Shaping a nanobody against ribosomal protein L23/L25

Target, a eukaryotic ribosomal protein L23/L25 N-terminal domain-containing protein (possibly a single domain of it): MKKIEDNDTLVFIVDRRANKQTIKAAVQDLYRVKVAKVNTLNCPRNVKKAYVKLPPDYDTIDVANRIGII

Starting nanobody (VHH): EVQLVESGGGLVQPGGSLRLSCAASGVTGPILLMGWFRQAPGKGREFVATHTSTPRVDRTNYADSVKGRFTISRDNAGNSVYLQMNSLRAEDTAVYYCLFIIGSPRPGILGYMYWGQGTQVTVSS

The predicted pose of the binder on its target:
Amino acid sequence: MKKIEDNDTLVFIVDRRANKQTIKAAVQDLYRVKVAKVNTLNCPRNVKKAYVKLPPDYDTIDVANRIGII
Amino acid sequence: EVQLVESGGGLVQPGGSLRLSCAASGVTGPILLMGWFRQAPGKGREFVATHTSTPRVDRTNYADSVKGRFTISRDNAGNSVYLQMNSLRAEDTAVYYCLFIIGSPRPGILGYMYWGQGTQVTVSS
């Protein structure tokens, strides 16, 4: 029924060796944003999915524009 | 499968120069960002330099500690990124890691982050 704030979350596929702190640092330093939280999920085939949540005052559209996705 | 291979590290004296290379293979999507991080012994990982290259954005960014001494560049014909390091200092001693972010065609996934294995740079008399 309800998706909530998923538009404030950036999802990446990362190397299994990456930890939460490495992922957070990469996003904060490379995109010039604050990261509120990083959650990770181990997936099959040595794949890790990272859910990078931005603070409520950030706009995911602005972040996407900086890297040219939209 | 994307793989990143770093090279160019080594031992150099203060004031010297090195050029790091990172070659990507198996890339199947647009490369949105290429960059370098470093980690000195006993310290946390530090941002060094990035190059964002998309149809709308062509921008470099450098950590304050390396501005004016390091230059990031890329090979337009291939999937390689370089870091020219000049006027090296002892504090530049670290393992240097390259990072690629590659765009994803899948709904719900912004991109793929790949890291290299690291290459050691040692600046010492």

Residues are numbered sequentially along each chain, not by an antibody scheme. The target site includes a strand from Leu10 to Asp15, a helical face carrying Thr22, Ala26, Asp29 and Leu30, and the stretch from Asn65 to Ile69. The nanobody's CDR3 initially runs alongside the strand, while CDR1, CDR2 and framework residues cover the rest.

All structures and outcomes here are computed predictions, with no experimental check. Each step changes binder residues and is compared with the current lead, the best design up to that point.

Step 1 is p.Arg56Val in CDR2, where the arginine only grazes the target's Asn65 and Gly68. Predicted affinity is about the same, so the starting design remains the lead. Valine rests against target Ile67, but this new hydrophobic contact seems to add little.

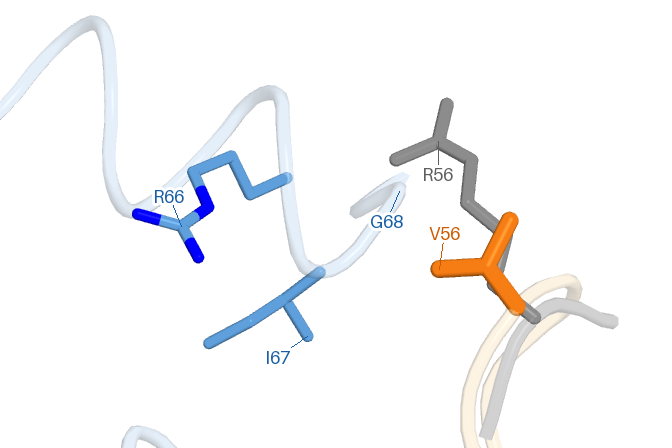
The p.Arg56Val change near target Arg66, Ile67 and Gly68, with the old binder overlaid on the new pose (old side chain gray, new one orange, target blue). The close-ups each come from a single predicted structure, whose polar contacts are dashed; the text goes by what most predictions agree on, which may be fewer bonds.

Step 2, p.Arg56Ala, replaces the same loosely engaged arginine. Predicted binding hardly moves, and the lead stays. Alanine also reaches target Ile67, which suggests that side-chain length matters little here.

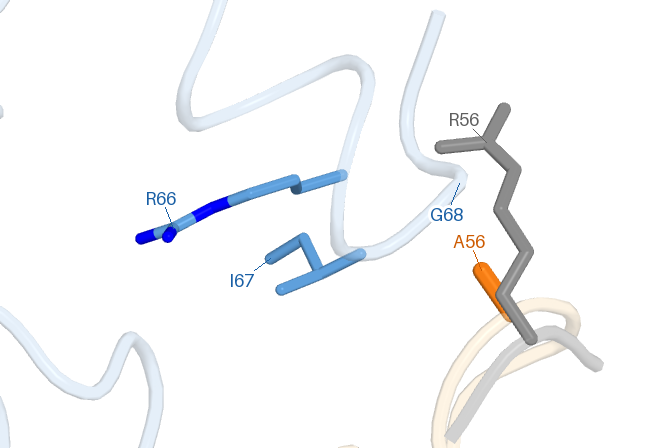
The p.Arg56Ala change near target Arg66, Ile67 and Gly68, with the old binder overlaid on the new pose.

Step 3 makes p.Met113Asp in CDR3. The methionine lies against target Phe12 and Val14, and its backbone hydrogen-bonds to that of Ile13. The change is predicted to weaken binding severely and is dropped. No reliable pose emerges, so new contacts cannot be read. A charged carboxylate is probably costly to bury among these hydrophobic side chains.

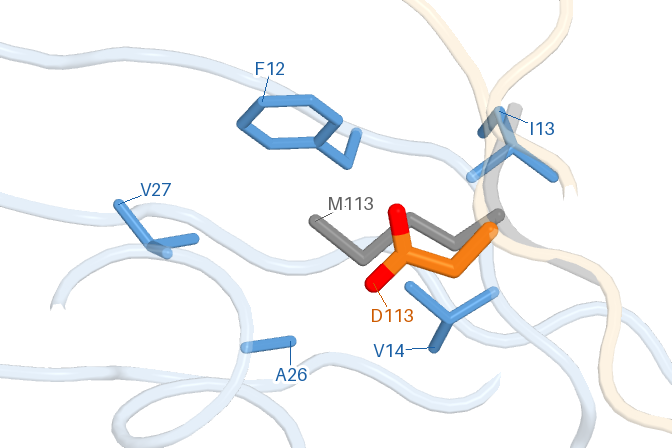
The p.Met113Asp variant overlaid on the earlier pose, near target Phe12, Ile13 and Val14.

Step 4 tries p.Leu33Tyr in CDR1, where leucine touches the target's Leu30. Predicted affinity increases, and this becomes the current lead. Tyrosine spans target Ala26, Asp29 and Leu30 and hydrogen-bonds to Asp29. Binder Thr50 also bonds to Asp29, and Arg56 gains a backbone hydrogen bond with target Ile67. A ring with a hydroxyl plausibly suits this partly nonpolar, partly acidic helix face.

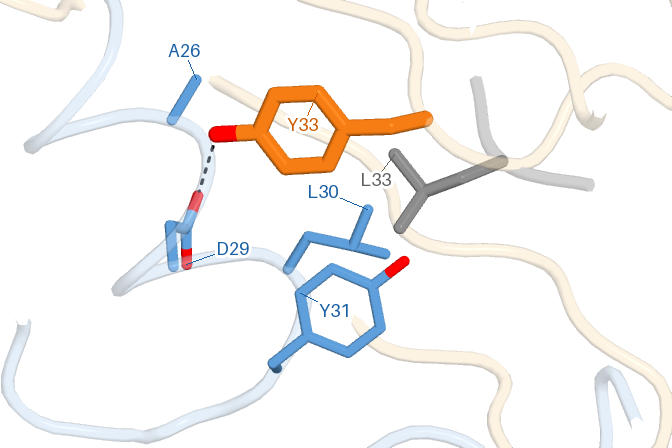
The p.Leu33Tyr change beside target Ala26, Asp29, Leu30 and Tyr31.

Step 5 is p.Ile101Val, shortening a CDR3 residue that contacts target Leu30. Predicted affinity holds about level, and Ile101 stays. Valine keeps the contact, so the extra carbon appears dispensable.

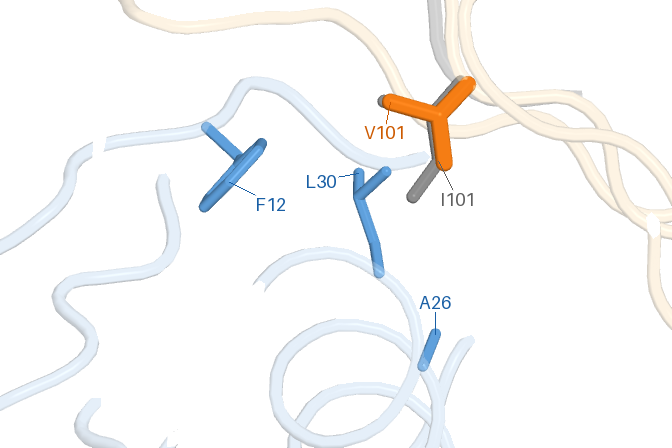
The p.Ile101Val change near target Phe12, Ala26 and Leu30.

In step 6, p.Leu110Gly removes a CDR3 side chain nestled among target Leu10, Phe12, Tyr31 and Ile69, at a position whose backbone bonds to Val11. The variant is predicted to bind better and takes over as the lead. Glycine keeps the backbone bond, and binder Ile109 now touches Val11. Lost hydrophobic contact does not explain a gain; perhaps leucine crowds the pairing of loop and strand.

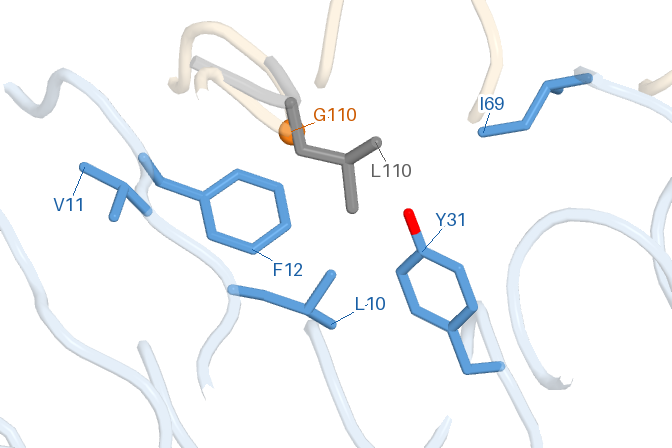
The p.Leu110Gly change beside target Leu10, Val11, Phe12, Tyr31 and Ile69.

Step 7 introduces p.Pro55His in CDR2, where proline sits against target Gly68. This is predicted to impair binding and is not kept. Histidine hydrogen-bonds to the Gly68 backbone, but binder Thr54 loses its packing against target Ile67, and Arg56 its backbone bond there. Proline's rigidity may be what holds those neighbors in place.

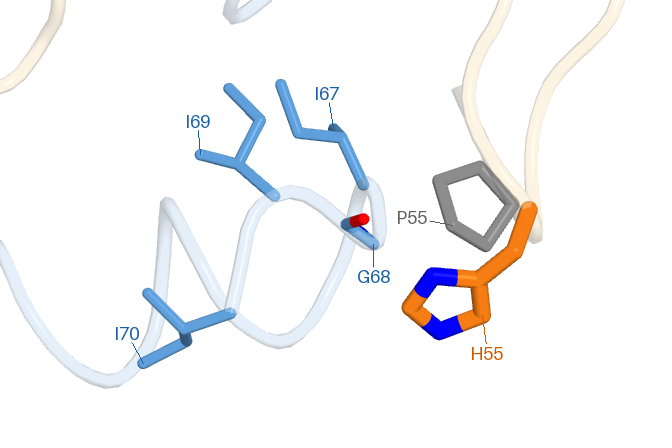
The p.Pro55His change near target Ile67, Gly68 and Ile69.

Step 8 combines p.Thr54Trp in CDR2 with p.Gly108Trp in CDR3. The threonine touches target Ile67 and hydrogen-bonds to its backbone, while the glycine just brushes Val11. Predicted affinity decreases, and both are discarded. Trp54 meets target Leu30, Tyr31 and Ile67, and Trp108 reaches Met1, Ile61 and Ile70 and forms a backbone bond with Ile69. However, hydrogen bonds from binder positions 33, 54 and 56 disappear. The added bulk may disturb the fit, though neither change can be singled out.

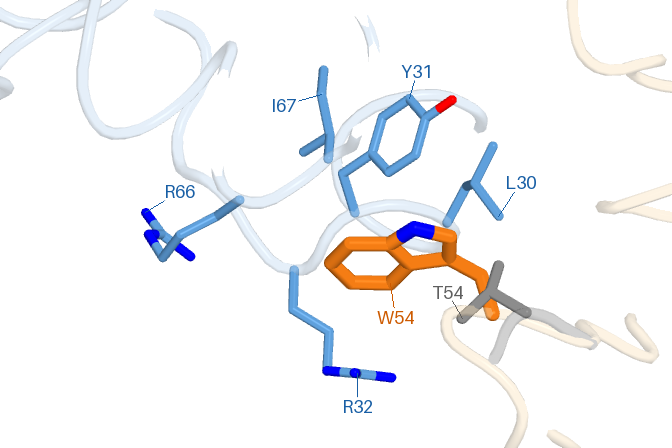
The p.Thr54Trp change near target Leu30, Tyr31 and Ile67, with the old binder overlaid on the new pose.

Step 9 pairs p.Thr52Val in CDR2 with p.Gly110Thr in CDR3. Thr52 makes only glancing contact with target Asp29 and Leu30, and Gly110 has its backbone bond to Val11. The pair is predicted to strengthen binding, and both enter the current lead. Val52 settles against Leu30. Thr110 keeps the backbone bond, adds a hydrogen bond to the Val11 backbone and touches Leu10, Val11 and Phe12. Target Asp29 trades hydrogen bonds with binder Tyr33 and Asn61 for a salt bridge with Arg59. Valine suits a nonpolar neighbor, and threonine is compact and favors strands, so either or both could be responsible.

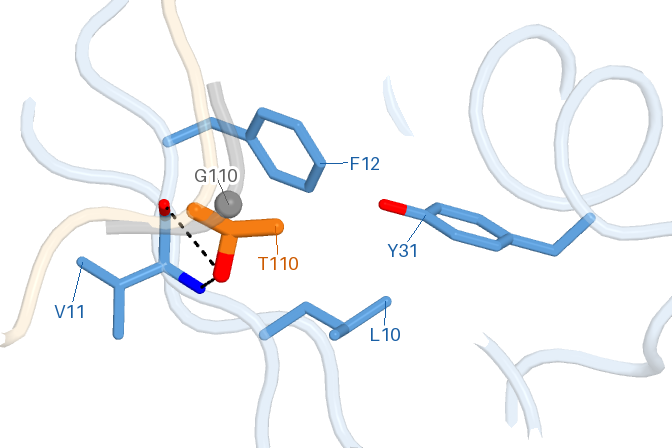
The p.Gly110Thr change beside target Leu10, Val11, Phe12 and Tyr31.

Step 10, p.Tyr33Arg, replaces the ring lying across target Ala26, Asp29 and Leu30. The variant is predicted to bind far worse and is set aside. Arginine contacts Leu30 and Tyr31 and bonds to the Leu30 backbone, without forming a salt bridge to Asp29. The pose shifts, and binder Thr50 and Val52 lose their helix contacts. A long, charged side chain seems a poor fit here.

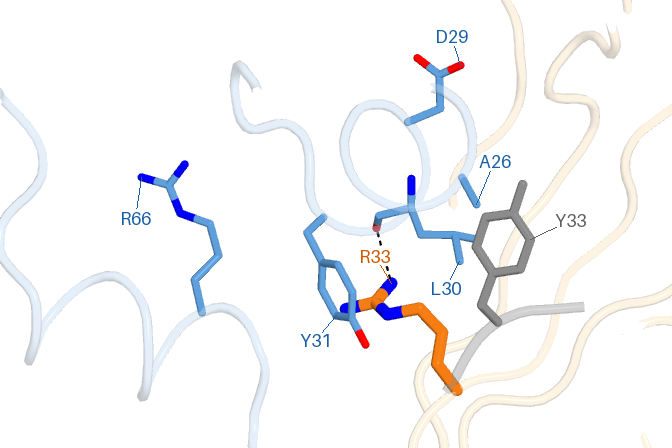
The p.Tyr33Arg change near target Ala26, Asp29, Leu30 and Tyr31.

Step 11 applies p.Tyr33Leu to that same ring on the target helix, restoring the starting residue. Predicted affinity is roughly unchanged, and the lead keeps tyrosine. Leucine touches only target Leu30, while Asp29 exchanges its salt bridge with binder Arg59 for a hydrogen bond with Asn61. Tyrosine's earlier advantage apparently depends on context, perhaps because its bond to Asp29 is already gone in this lead.

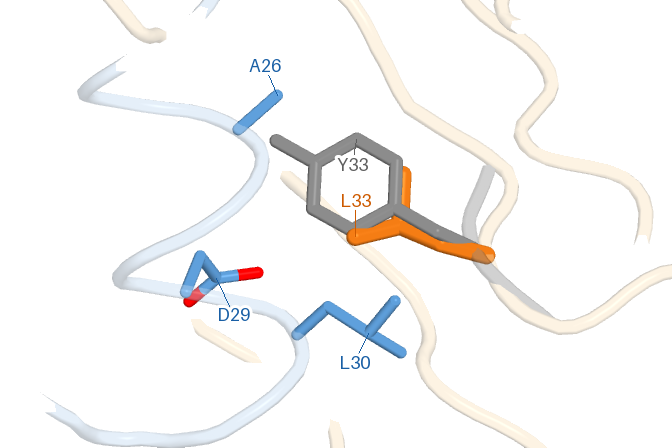
The p.Tyr33Leu change beside target Ala26, Asp29 and Leu30.

Step 12 brings together p.Leu99Phe and p.Gly111Phe in CDR3. Leu99 skims target Thr22 and Ala26, and Gly111 makes backbone hydrogen bonds with Val11 and Ile13. Predicted affinity decreases sharply, so neither is retained. Phe99 touches Ala26, and Phe111 meets Phe12 and Ile69 but loses the Val11 bond. Binder Ile101 also comes away from Phe12 and Ala26. Either ring might be wedging the surfaces apart.

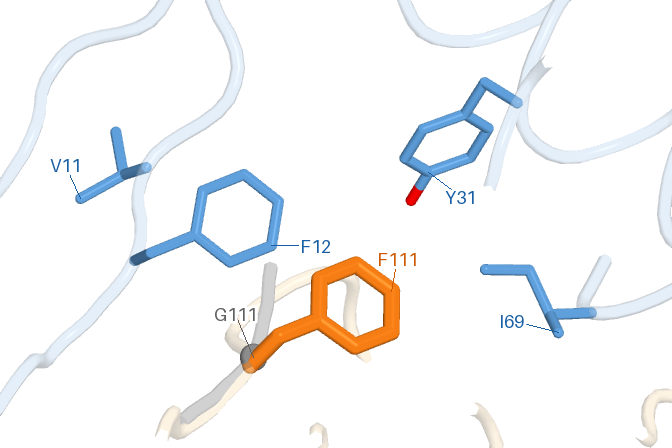
The p.Gly111Phe change near target Val11, Phe12, Tyr31 and Ile69.

Step 13 tests p.Thr54Trp alone, replacing the threonine that touches and hydrogen-bonds to target Ile67. It is predicted to impair binding greatly, and Thr54 stays. Tryptophan contacts Ile67 and Gly68 without that bond. Binder Pro55 leaves Gly68, and Arg56 loses its bonds to Asn65 and Ile67. The large ring probably unseats this part of CDR2.

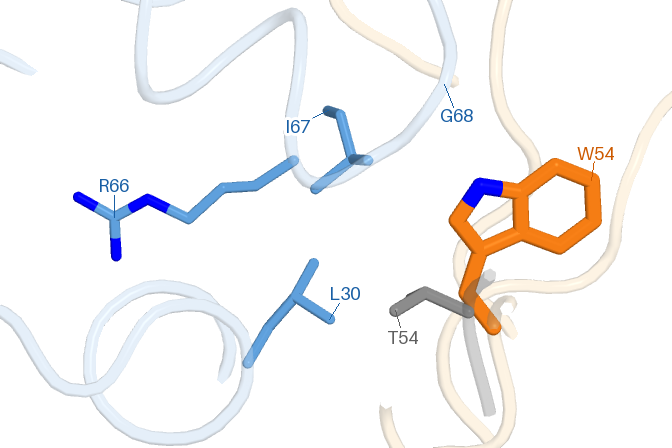
The p.Thr54Trp change near target Leu30, Arg66, Ile67 and Gly68.

Step 14 is p.Gly111Tyr, at the glycine paired with the backbone of target Val11 and Ile13. A large drop in predicted affinity rules it out. Tyrosine keeps those bonds, touches Phe12 and Ile69 and hydrogen-bonds to Tyr31. Yet binder Thr110 loses its backbone bond to Val11, and Ile109 its contact with Ile13. Making room for a ring seems to pull the neighbors off the strand.

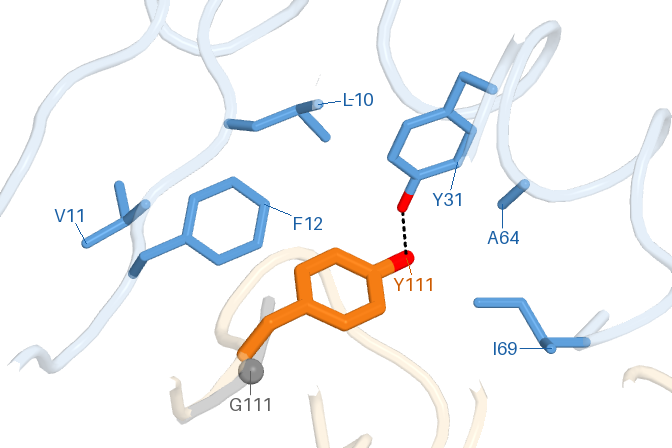
The p.Gly111Tyr change among target Val11, Phe12, Tyr31 and Ile69.

Step 15 makes p.Arg59Gly in CDR2. This arginine forms the salt bridge with target Asp29, bonds to the backbone of Asp29 and Leu30, and lies against the similarly charged Arg32. Its removal is predicted to weaken binding greatly and is not carried forward. Glycine makes no lasting contact, and binder Arg56 lets go of Ile67. The arginine's polar bonds likely outweigh any repulsion from Arg32.

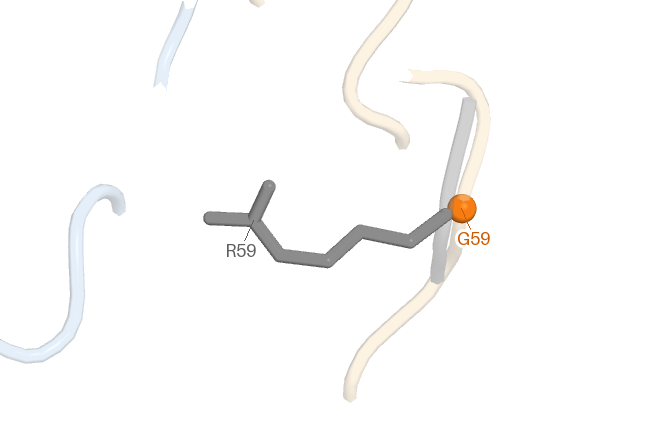
The p.Arg59Gly change, with the old binder overlaid on the new pose and no target residue near enough to draw.

Step 16 tries p.Arg56Thr. By now Arg56 touches target Ile67 and Gly68 and bonds to the backbone of Asn65 and Ile67. Predicted binding is essentially level, leaving the lead as it is. Threonine hydrogen-bonds to the Ile67 and Gly68 backbone instead, again suggesting a tolerant position.

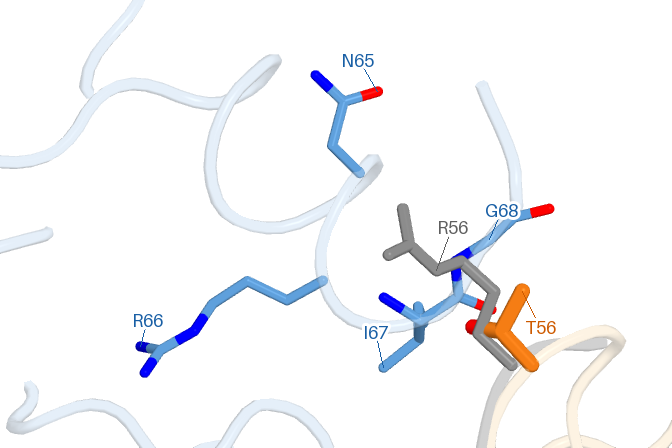
The p.Arg56Thr change near target Asn65, Arg66, Ile67 and Gly68.

Step 17 combines p.Thr54Leu with p.Gly111Tyr, replacing the threonine bonded to target Ile67 and the glycine bonded to Val11 and Ile13. The variant is predicted to bind much worse, and both changes are dropped. Leu54 touches Ile67 without a hydrogen bond. Tyr111 meets Phe12 and Ile69 but loses the Val11 bond, and binder Arg59 loses its salt bridge. Tyr111 alone already carries a large predicted penalty, so leucine's share is unclear.

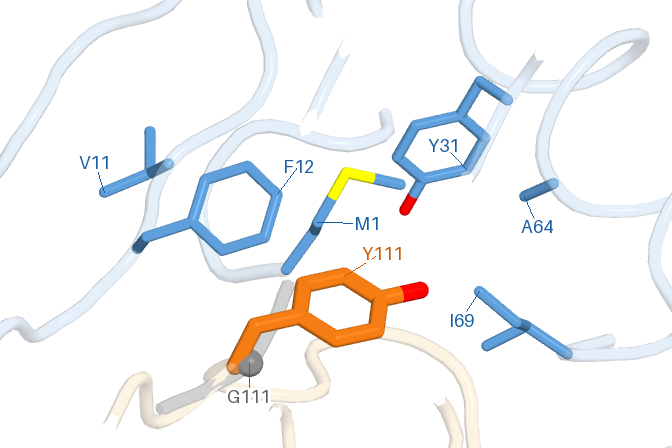
The p.Gly111Tyr change near target Val11, Phe12, Tyr31 and Ile69.

Step 18 is p.Asp58Glu, at a CDR2 residue with no consistent target contact. Predicted affinity stays much the same, and Asp58 remains. Glutamate does not engage the target either, which probably explains the lack of effect.

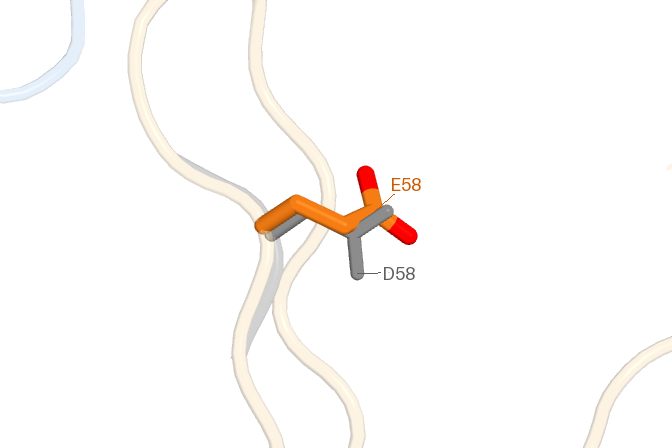
The p.Asp58Glu change, with no target residue near enough to draw.

The best design overall comes from step 9 and carries p.Leu33Tyr, p.Thr52Val and p.Leu110Thr relative to the start. It is predicted to bind far better than the starting nanobody, with a confidently modelled interface.

Final sequence: EVQLVESGGGLVQPGGSLRLSCAASGVTGPILYMGWFRQAPGKGREFVATHVSTPRVDRTNYADSVKGRFTISRDNAGNSVYLQMNSLRAEDTAVYYCLFIIGSPRPGITGYMYWGQGTQVTVSS

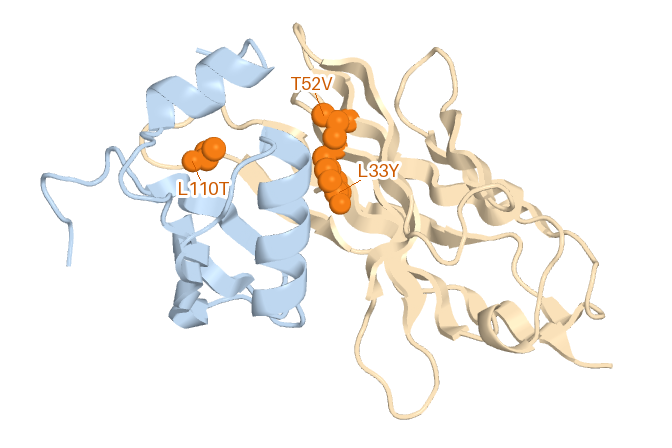
The whole final complex, with the target pale blue, the binder pale orange and side chains that differ from the start as orange spheres.

Along the target strand, the predictions favor a CDR3 that lies close enough to pair with the backbone of Val11 and Ile13. That means a small residue at binder position 110, glycine rather than an aromatic at 111, and a hydrophobic side chain such as methionine, not aspartate, at 113 against target Phe12 and Val14.

On the helix, they favor uncharged cover for target Ala26 and Leu30: tyrosine or leucine, not arginine, at binder position 33, and isoleucine or valine at 101. Val52 fits here too, though its benefit is never separated from that of Thr110. Binder Arg59 should stay to engage target Asp29 and the nearby backbone.

Around target Ile67 and Gly68, the predictions favor keeping binder Thr54 and Pro55, while position 56 accepts varied residues and 58 takes either acid. The main thing to avoid is bulk that gains contacts of its own while costing its neighbors their hydrogen bonds to the target backbone.